# Mutational analysis of a minibinder against a Fusobacteriaceae nucleotidyltransferase domain protein

The target was a polymerase beta nucleotidyltransferase domain-containing protein from Fusobacteriaceae.

Target sequence: MKEIKDIILEELSEIEKEIVYIFGSYAKGEATRSSDVDIAVYSLKDYDSFDFFLKAQNISKRIKREVDLVQLKQSSTVFQKEVIENGKVIFERSAIEREKFELLVFKKYSRLNEERKKIIENYGVEL

Starting minibinder: SKEIKKEAVKLLAKAIKALKYYVDSKESQRKLNIAEKIAKEYEDDLDEAVKEVEKEAEQVNDKLLKKRIFILIRAAKNENVDALESFLDVLEN

This is the structural model for those sequences.
Amino acid sequence: MKEIKDIILEELSEIEKEIVYIFGSYAKGEATRSSDVDIAVYSLKDYDSFDFFLKAQNISKRIKREVDLVQLKQSSTVFQKEVIENGKVIFERSAIEREKFELLVFKKYSRLNEERKKIIENYGVEL
Amino acid sequence: SKEIKKEAVKLLAKAIKALKYYVDSKESQRKLNIAEKIAKEYEDDLDEAVKEVEKEAEQVNDKLLKKRIFILIRAAKNENVDALESFLDVLEN
């Protein structure tokens, strides 16, 4: 019997990828048999979002769960932060490169928070 | 080797110092200041430096920051100077 991780990685074999995360309820160990599987792929290349949708559907058919498949590089810094904070790594080409990416996201998120703080302090705008 | 261990602790201290510039909380800044000072103080004893820095890092309440500090600690513990230099480059640029 193949594990969900093995099926995911098999279906993503044609994607040049640096990291694959599972995130959401499945990653937290709160998953039931009906829980969706949320997958984030960090790749240095941009892929067509319809192609990603089709891959998500193929994975979904094999694991018999709804699957969301997201391109992490193109996602917002806030989303990237959520994935690296709460997700589980199921594939990495290099542990060091993944750790560098996660440090970069931390740096970007910190700058984003600093910028929002300045806006609130200077103009009294709540976001 | 002893030289590699010392370099790892030096780089750990530098990386913690660089990390402080991305931290807004006074409480977190204070903990990172202590961690940096510990690394400098135990420069000749990697095992003790890592042990004491770990104690400070465990007290950090910011989950994202804590995970980033432990990336640095693990690299130092493994005496991975190349990794520490790469991480420092990310933080400084």
């Amino acid at each position: 019997m193949k594990e969900i991780k093995d099926i995911i990685l098999e279906e993503l074999s044609e994607i040049e990828k640096e990291i694959v995360y599972i995130f959401g309820s499945y990653a937290k160990g709160e998953a039931t048999r009906s829980s969706d599987v949320d997958i984030a792929v960090y790749s240095l290349k941009d892929y067509d979002s319809f192609d990603f949708f089709l891959k998500a559907q193929n994975i979904s058919k094999r694991i018999k769960r709804e699957v969301d498949l997201v391109q992490l590089k193109q996602s917002s810094t806030v989303f990237q932060k959520e994935v690296i904070e709460n997700g589980k790594v199921i594939f990495e080409r290099s542990a060091i490169e993944r750790e560098k990416f996660e440090l970069l996201v931390f740096k970007k998120y910190s700058r984003l928070n600093e910028e929002r703080k300045k806006i609130i302090e200077n103009y009294g705008v709540e976001l | 080797s002893k030289e590699i261990k010392k370099e790892a602790v030096k780089l750990l201290a530098k990386a913690i110092k660089a990390l402080k510039y991305y931290v807004d909380s006074k409480e977190s800044q204070r903990k990172l200041n202590i961690a940096e000072k510990i690394a400098k103080e135990y420069e000749d004893d990697l095992d003790e430096a890592v042990k004491e820095v770990e104690k400070e890092a465990e007290q950090v309440n910011d989950k994202l920051l804590k995970k980033r500090i432990f990336i640095l600690i693990r690299a130092a513990k493994n005496e991975n100077v190349d990794a520490l230099e790469s991480f420092l480059d990310v933080l400084e640029n």

All structures and effects on binding described here were computed rather than measured.

## Round 1: L65F/K67E

The starting design served as the first template. L65F/K67E altered its helix 4, where L65 rested against target F106 and K67 hydrogen-bonded to the backbone of target E85. Relative to the template, predicted binding was essentially unchanged, and the pair was not retained. Binder F65 still met target F106, while E67 had no lasting partner, suggesting that the lysine's hydrogen bond was dispensable.

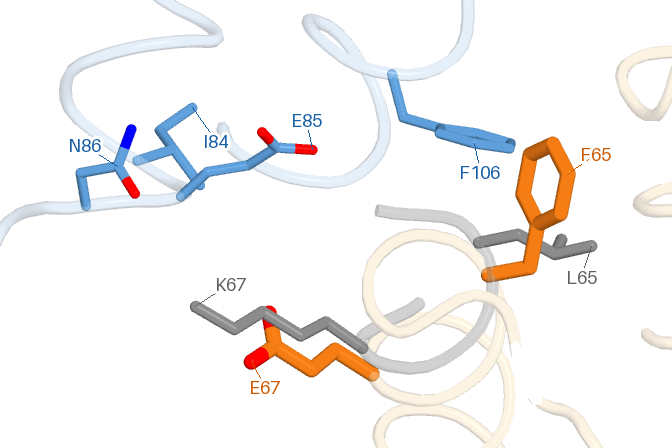
L65F/K67E beside target I84, E85, N86 and F106, with old side chains in gray, new ones in orange and target residues in blue. In every panel, a dashed line is a polar contact in that particular model; some don't hold up in repeat predictions, and the text doesn't count them.

## Round 2: Q29L/D62S

Neither binder Q29, in helix 2, nor D62, in a loop, made persistent contact with the target. The predicted effect of Q29L/D62S was favorable, and the variant became the template. The new residues also lacked stable contacts, although binder L64 now reached target E85. An indirect adjustment of helix 4 is possible, but the contacts did not explain the gain.

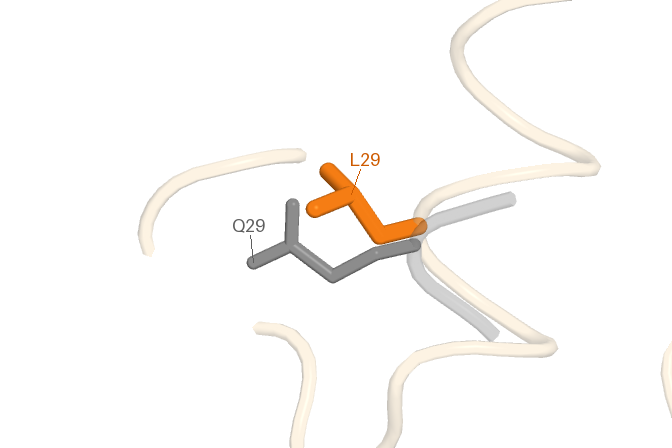
Q29L, with no target residue near enough to be drawn.

## Round 3: K63N/K67H

In helix 4, binder K63 grazed target E85 and N86, and binder K67 bonded to the backbone of that glutamate. Due to K63N/K67H, the modelled interaction was reinforced, and both mutations were carried forward. Binder N63 only brushed target E85, whereas H67 hydrogen-bonded to target E102, against which binder R68 no longer packed. The compact histidine may have suited this acidic partner, though neither mutation was tested alone.

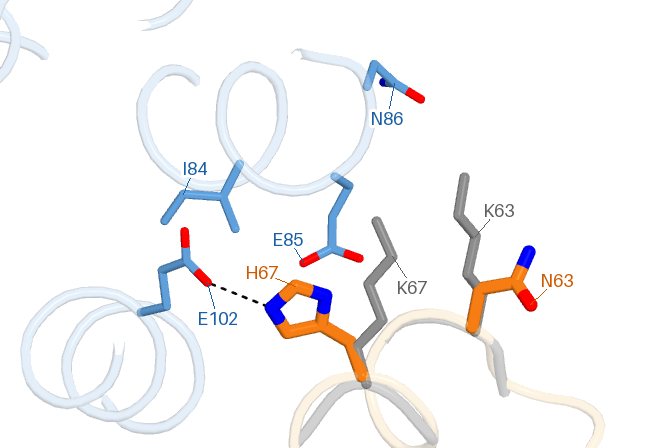
K63N/K67H with target I84, E85, N86 and E102.

## Round 4: L65F/R74K

Binder L65 now touched target F106 only lightly, while R74, further along helix 4, formed a salt bridge with target E99. Here L65F/R74K sharply lowered predicted binding, and the template was kept. Binder F65 packed against target F106 and K74 preserved the bridge, but binder H67 switched its hydrogen bond from target E102 to E85. Since L65F had been tolerated in round 1, the shorter lysine was the likelier cause, although the backgrounds differed.

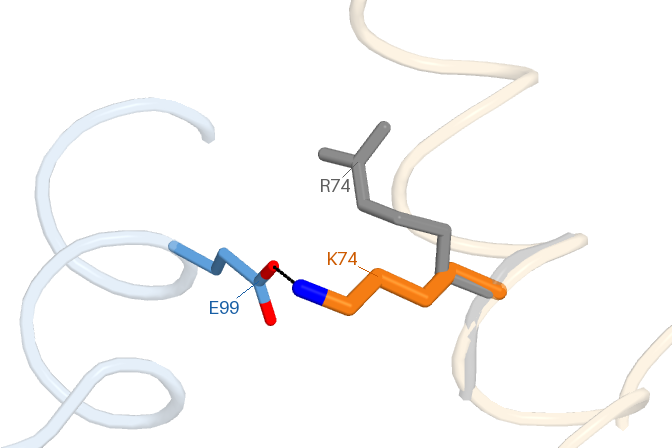
R74K beside target E99.

## Round 5: R68E/I71M

Binder R68, in helix 4, formed a salt bridge with target E85, bonded to the backbone of E102 and lay across L103 and F106. Binder I71 rested on target E99 and L103. With R68E/I71M, predicted affinity went down, and the pair was dropped. Binder E68 kept only the hydrophobic contacts, and M71 retained the isoleucine's partners. A carboxylate among the target's glutamates was plausibly repelled, but the methionine may also have contributed.

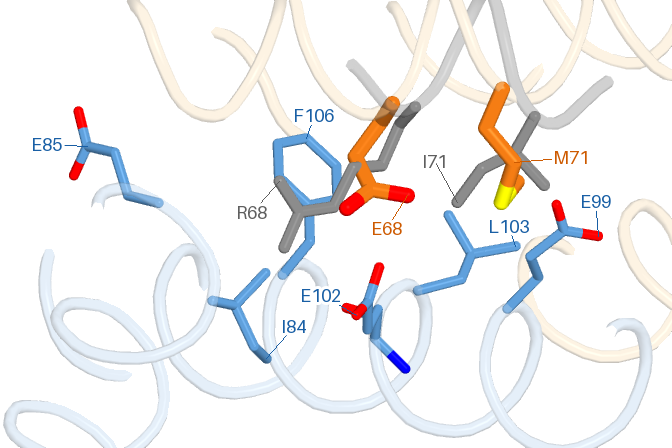
R68E/I71M with target I84, E85, E99, E102, L103 and F106.

## Round 6: Y22S/N93Q

Binder Y22, in helix 1, lay against target F106, K107 and S110, with a backbone hydrogen bond to the last. The binder's terminal N93 made a backbone hydrogen bond to target K107. Relative to the template, predicted binding deteriorated severely with Y22S/N93Q, which was discarded. No reliable binding geometry emerged. Losing the aromatic ring probably removed important packing, though its effect was not isolated.

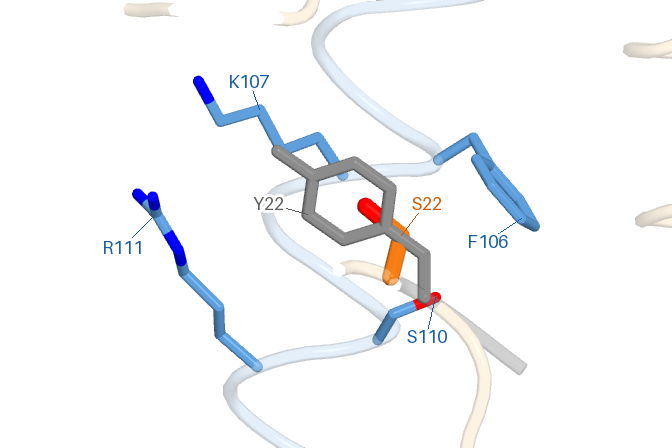
Y22S with target F106, K107, S110 and R111.

## Round 7: V90W/L91F

In helix 5, binder V90 sat against target K100, L103 and L104 and made a backbone hydrogen bond to K107, while binder L91 skimmed target L103 and K107. The computed effect of V90W/L91F was strongly unfavorable, and the template stood. The variant could not be placed on the target with confidence, perhaps because adjacent aromatic rings were too bulky for this helical contact.

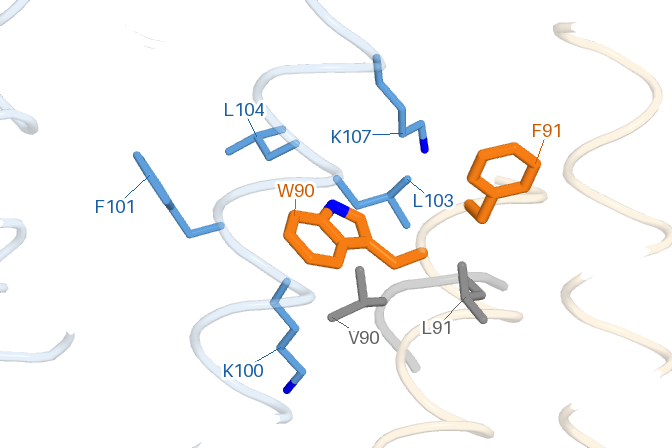
V90W/L91F with target K100, F101, L103, L104 and K107.

## Round 8: Y22H/L64F

Both mutated binder residues contacted target F106, with Y22 also meeting target K107 and S110, and L64, in helix 4, meeting target K81, E85 and Y109. Due to Y22H/L64F, the predicted interaction was badly undermined, and the pair was rejected. The arrangement of the complex became uncertain. A smaller, more polar ring at 22 or a larger side chain at 64 could each have disturbed the packing around target F106.

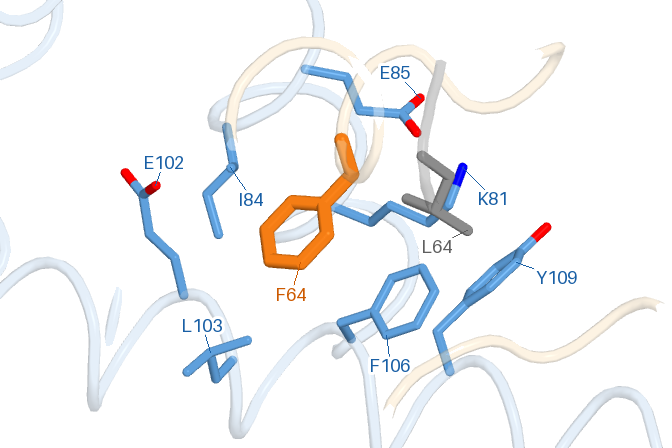
L64F with surrounding target residues, including K81, E85, F106 and Y109.

## Round 9: L19Y

Binder L19, in helix 1, leaned on target F106. Here L19Y greatly lowered predicted binding and was not adopted. No dependable model of the complex was obtained. This single mutation showed that position 19 was sensitive, probably because a large ring with a polar tip could not fit in place of leucine.

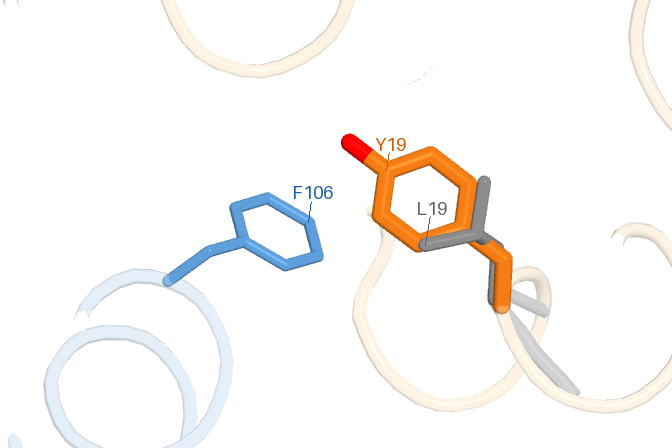
L19Y near target F106, with the variant superimposed on the template's pose.

## Round 10: L64S/I71L

Binder L64 contacted target K81, E85, F106 and Y109, and binder I71 contacted target E99 and L103. Predicted affinity fell with L64S/I71L, leaving the template in place. Binder S64 hydrogen-bonded to target E85 and kept F106 but lost its other partners, while binder L71 met only target E99. Binder H67 and R68 also lost their bonds to target E102. New contacts from binder Y21 to target R116, V125 and L127 apparently did not offset these losses along helix 4.

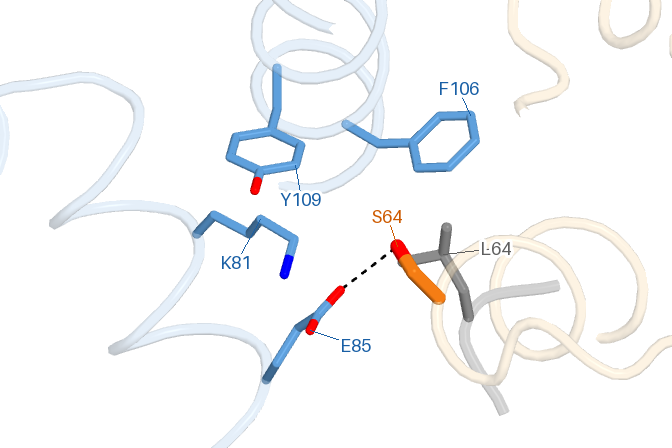
L64S with target K81, E85, F106 and Y109.

## Round 11: R74Y

R74Y replaced the binder arginine that paired with target E99. Relative to the template, predicted binding deteriorated greatly, and the arginine was kept. Binder Y74 found no stable partner. Binder L64 separated from target E85 and Y109, and binder H67 from target E102, which instead paired with binder R68. Together with round 4, this suggested that arginine's charge, and possibly its reach, helped position helix 4.

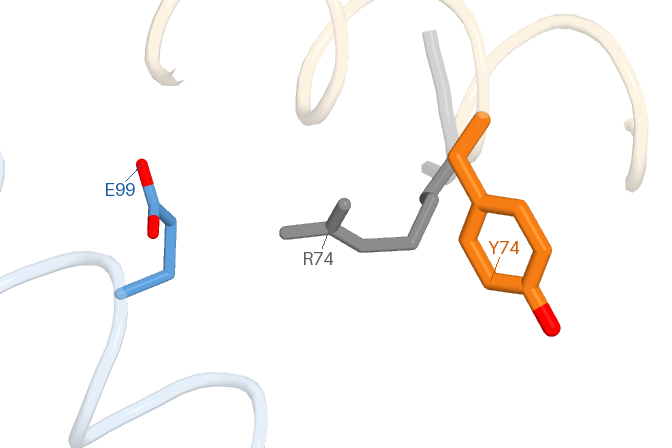
R74Y beside target E99.

## Round 12: I71Y/L91Y

Tyrosines replaced binder I71, which rested on target E99 and L103, and binder L91, which lay at the edge of target L103 and K107. The predicted effect was highly unfavorable, and neither mutation was kept. The variant had no well-defined bound position. Crowding around target L103 was a reasonable explanation, but could not be assigned to either tyrosine.

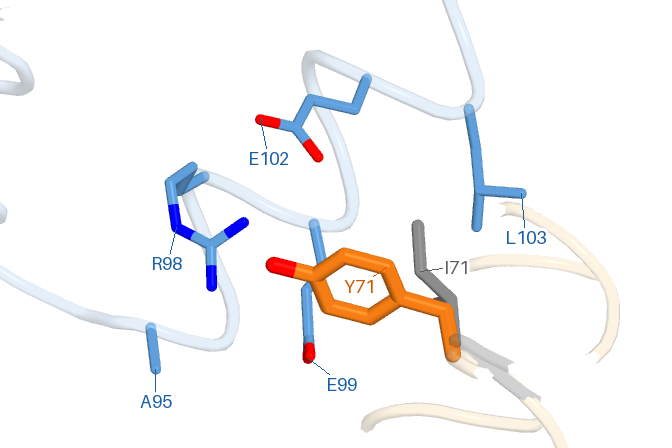
I71Y superimposed on the template's pose, with target A95, R98, E99, E102 and L103.

## Round 13: I71N

I71N put a small polar amide where the binder's isoleucine met target E99 and L103. The predicted strength of the interaction was largely undisturbed, and the template remained. Binder N71 lost target L103 but packed against and hydrogen-bonded to E99, and binder R68 moved its salt bridge from target E85 to E99. Polar contacts may thus have compensated for lost packing. The bond between binder H67 and target E102 also disappeared, suggesting that it was not indispensable.

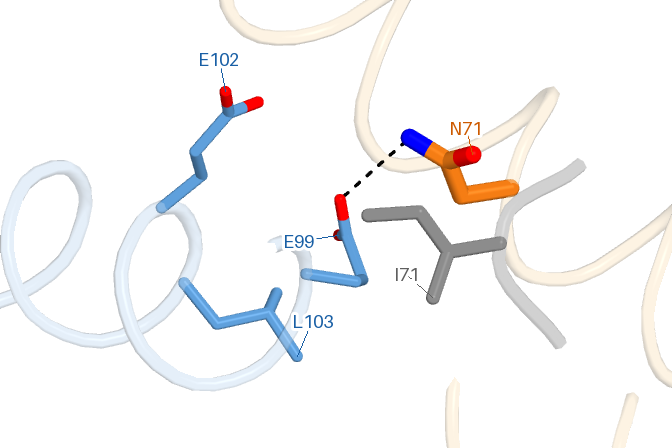
I71N with target E99, E102 and L103.

## Round 14: S86V/F87L

In helix 5, binder S86 touched target K100, and binder F87 spread across target I96, E99, K100 and L103. Here S86V/F87L steeply lowered predicted binding and was set aside. No trustworthy placement was found. Leucine may have been too small to replace the ring, and the branched valine may have fitted the helix poorly.

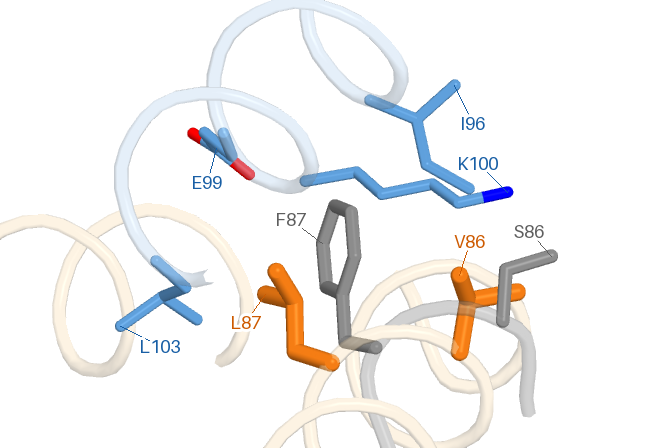
S86V/F87L with target I96, E99, K100 and L103.

## Round 15: L19D

L19D introduced a short acidic side chain where the binder's leucine met target F106. Predicted affinity dropped sharply, and leucine was retained. Binder D19 made no lasting contact, and binder Y22 lost its hold on target F106, K107 and S110, although binder H67 now reached that phenylalanine. As with L19Y, the result suggested that helix 1 needed a nonpolar residue of moderate size here.

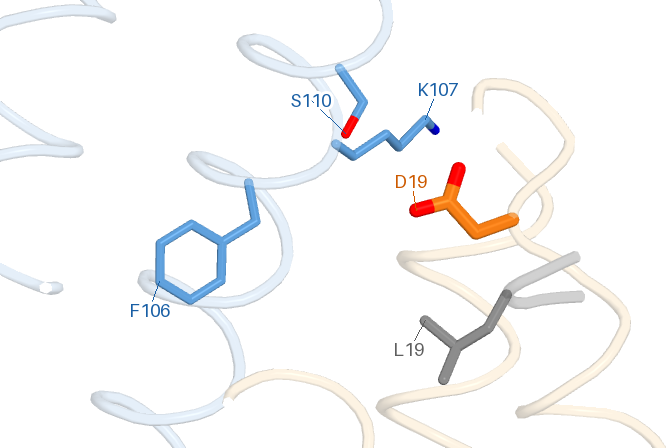
L19D with target F106, K107 and S110.

## Round 16: R68M

R68M removed the charge from the binder residue that bridged to target E85, bonded to the backbone of E102 and covered L103 and F106. The effect on predicted binding was favorable, and the variant became the template. Binder M68 packed against target E102, L103 and F106. The gain came even though binder L64 lost target Y109 and binder R74 approached the like-charged target R98. Given the result with glutamate in round 5, this site appeared to favor a flexible nonpolar chain over either charge.

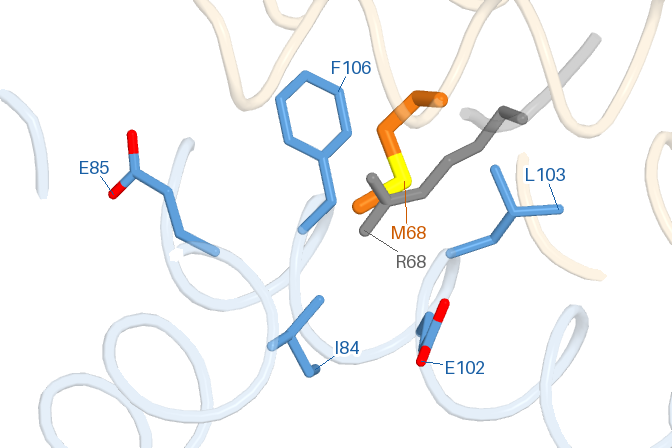
R68M with target I84, E85, E102, L103 and F106.

## Round 17: I71T/V90F

Binder I71 still met target E99 and L103, while binder V90 met target K100, L103 and L104 and bonded to K107. Due to I71T/V90F, the modelled interaction was severely undermined, and the pair was rejected. Binder T71 kept only target E99. Binder F90 exchanged packing on target K100 for K107, binder S86 and F87 also lost target K100, and binder A83 lost target I96. Because position 71 had tolerated asparagine, displacement of helix 5 by the phenylalanine seemed the likelier cause, though it was not tested alone.

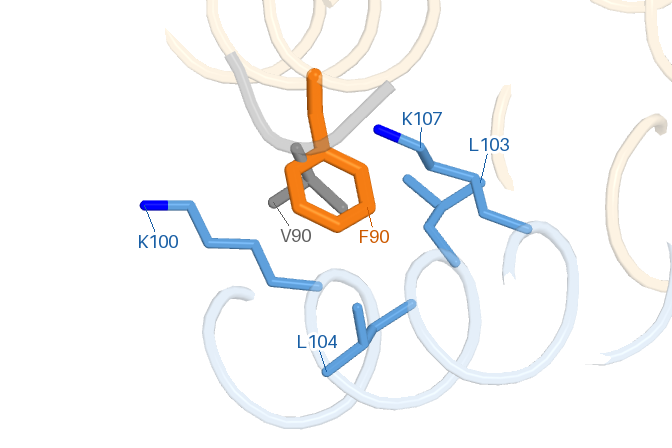
V90F with target K100, L103, L104 and K107.

## The design carrying Q29L/D62S/K63N/K67H/R68M

The best design combined the mutations of rounds 2, 3 and 16. It was predicted to bind far better than the starting design, with a confidently modelled interface.

Final sequence: SKEIKKEAVKLLAKAIKALKYYVDSKESLRKLNIAEKIAKEYEDDLDEAVKEVEKEAEQVNSNLLKHMIFILIRAAKNENVDALESFLDVLEN

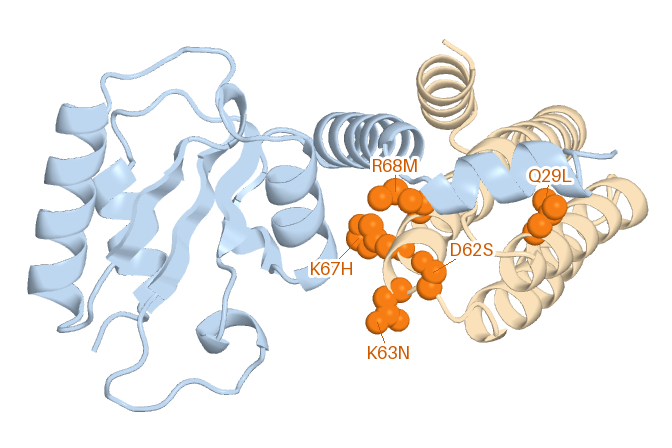
The final complex, with the target in pale blue, the binder in pale orange and side chains that differ from the start as orange spheres.

## What the predictions favor

The predictions favored closely fitting nonpolar side chains along the target helix bearing L103 and F106. Binder L19, Y22, L64, L65 and M68 surrounded target F106, while binder F87 and V90 covered the target from I96 to L104. Single mutations supported leucine over tyrosine or aspartate at binder position 19, and methionine over arginine at 68. Paired mutations argued less directly for keeping tyrosine at 22, leucine at 64, phenylalanine at 87 and a compact valine at 90.

At the acidic border of this patch, the models favored binder R74 opposite target E99, and binder H67, introduced with N63, opposite target E102. Binder position 71 accepted either isoleucine or asparagine. The changes to avoid, on these predictions, were acidic residues at binder positions 19 and 68, replacement of arginine at 74, smaller side chains at 22, 64 and 87, and added aromatic bulk at 19, 64, 71, 90 and 91, although most of these were tested only in pairs.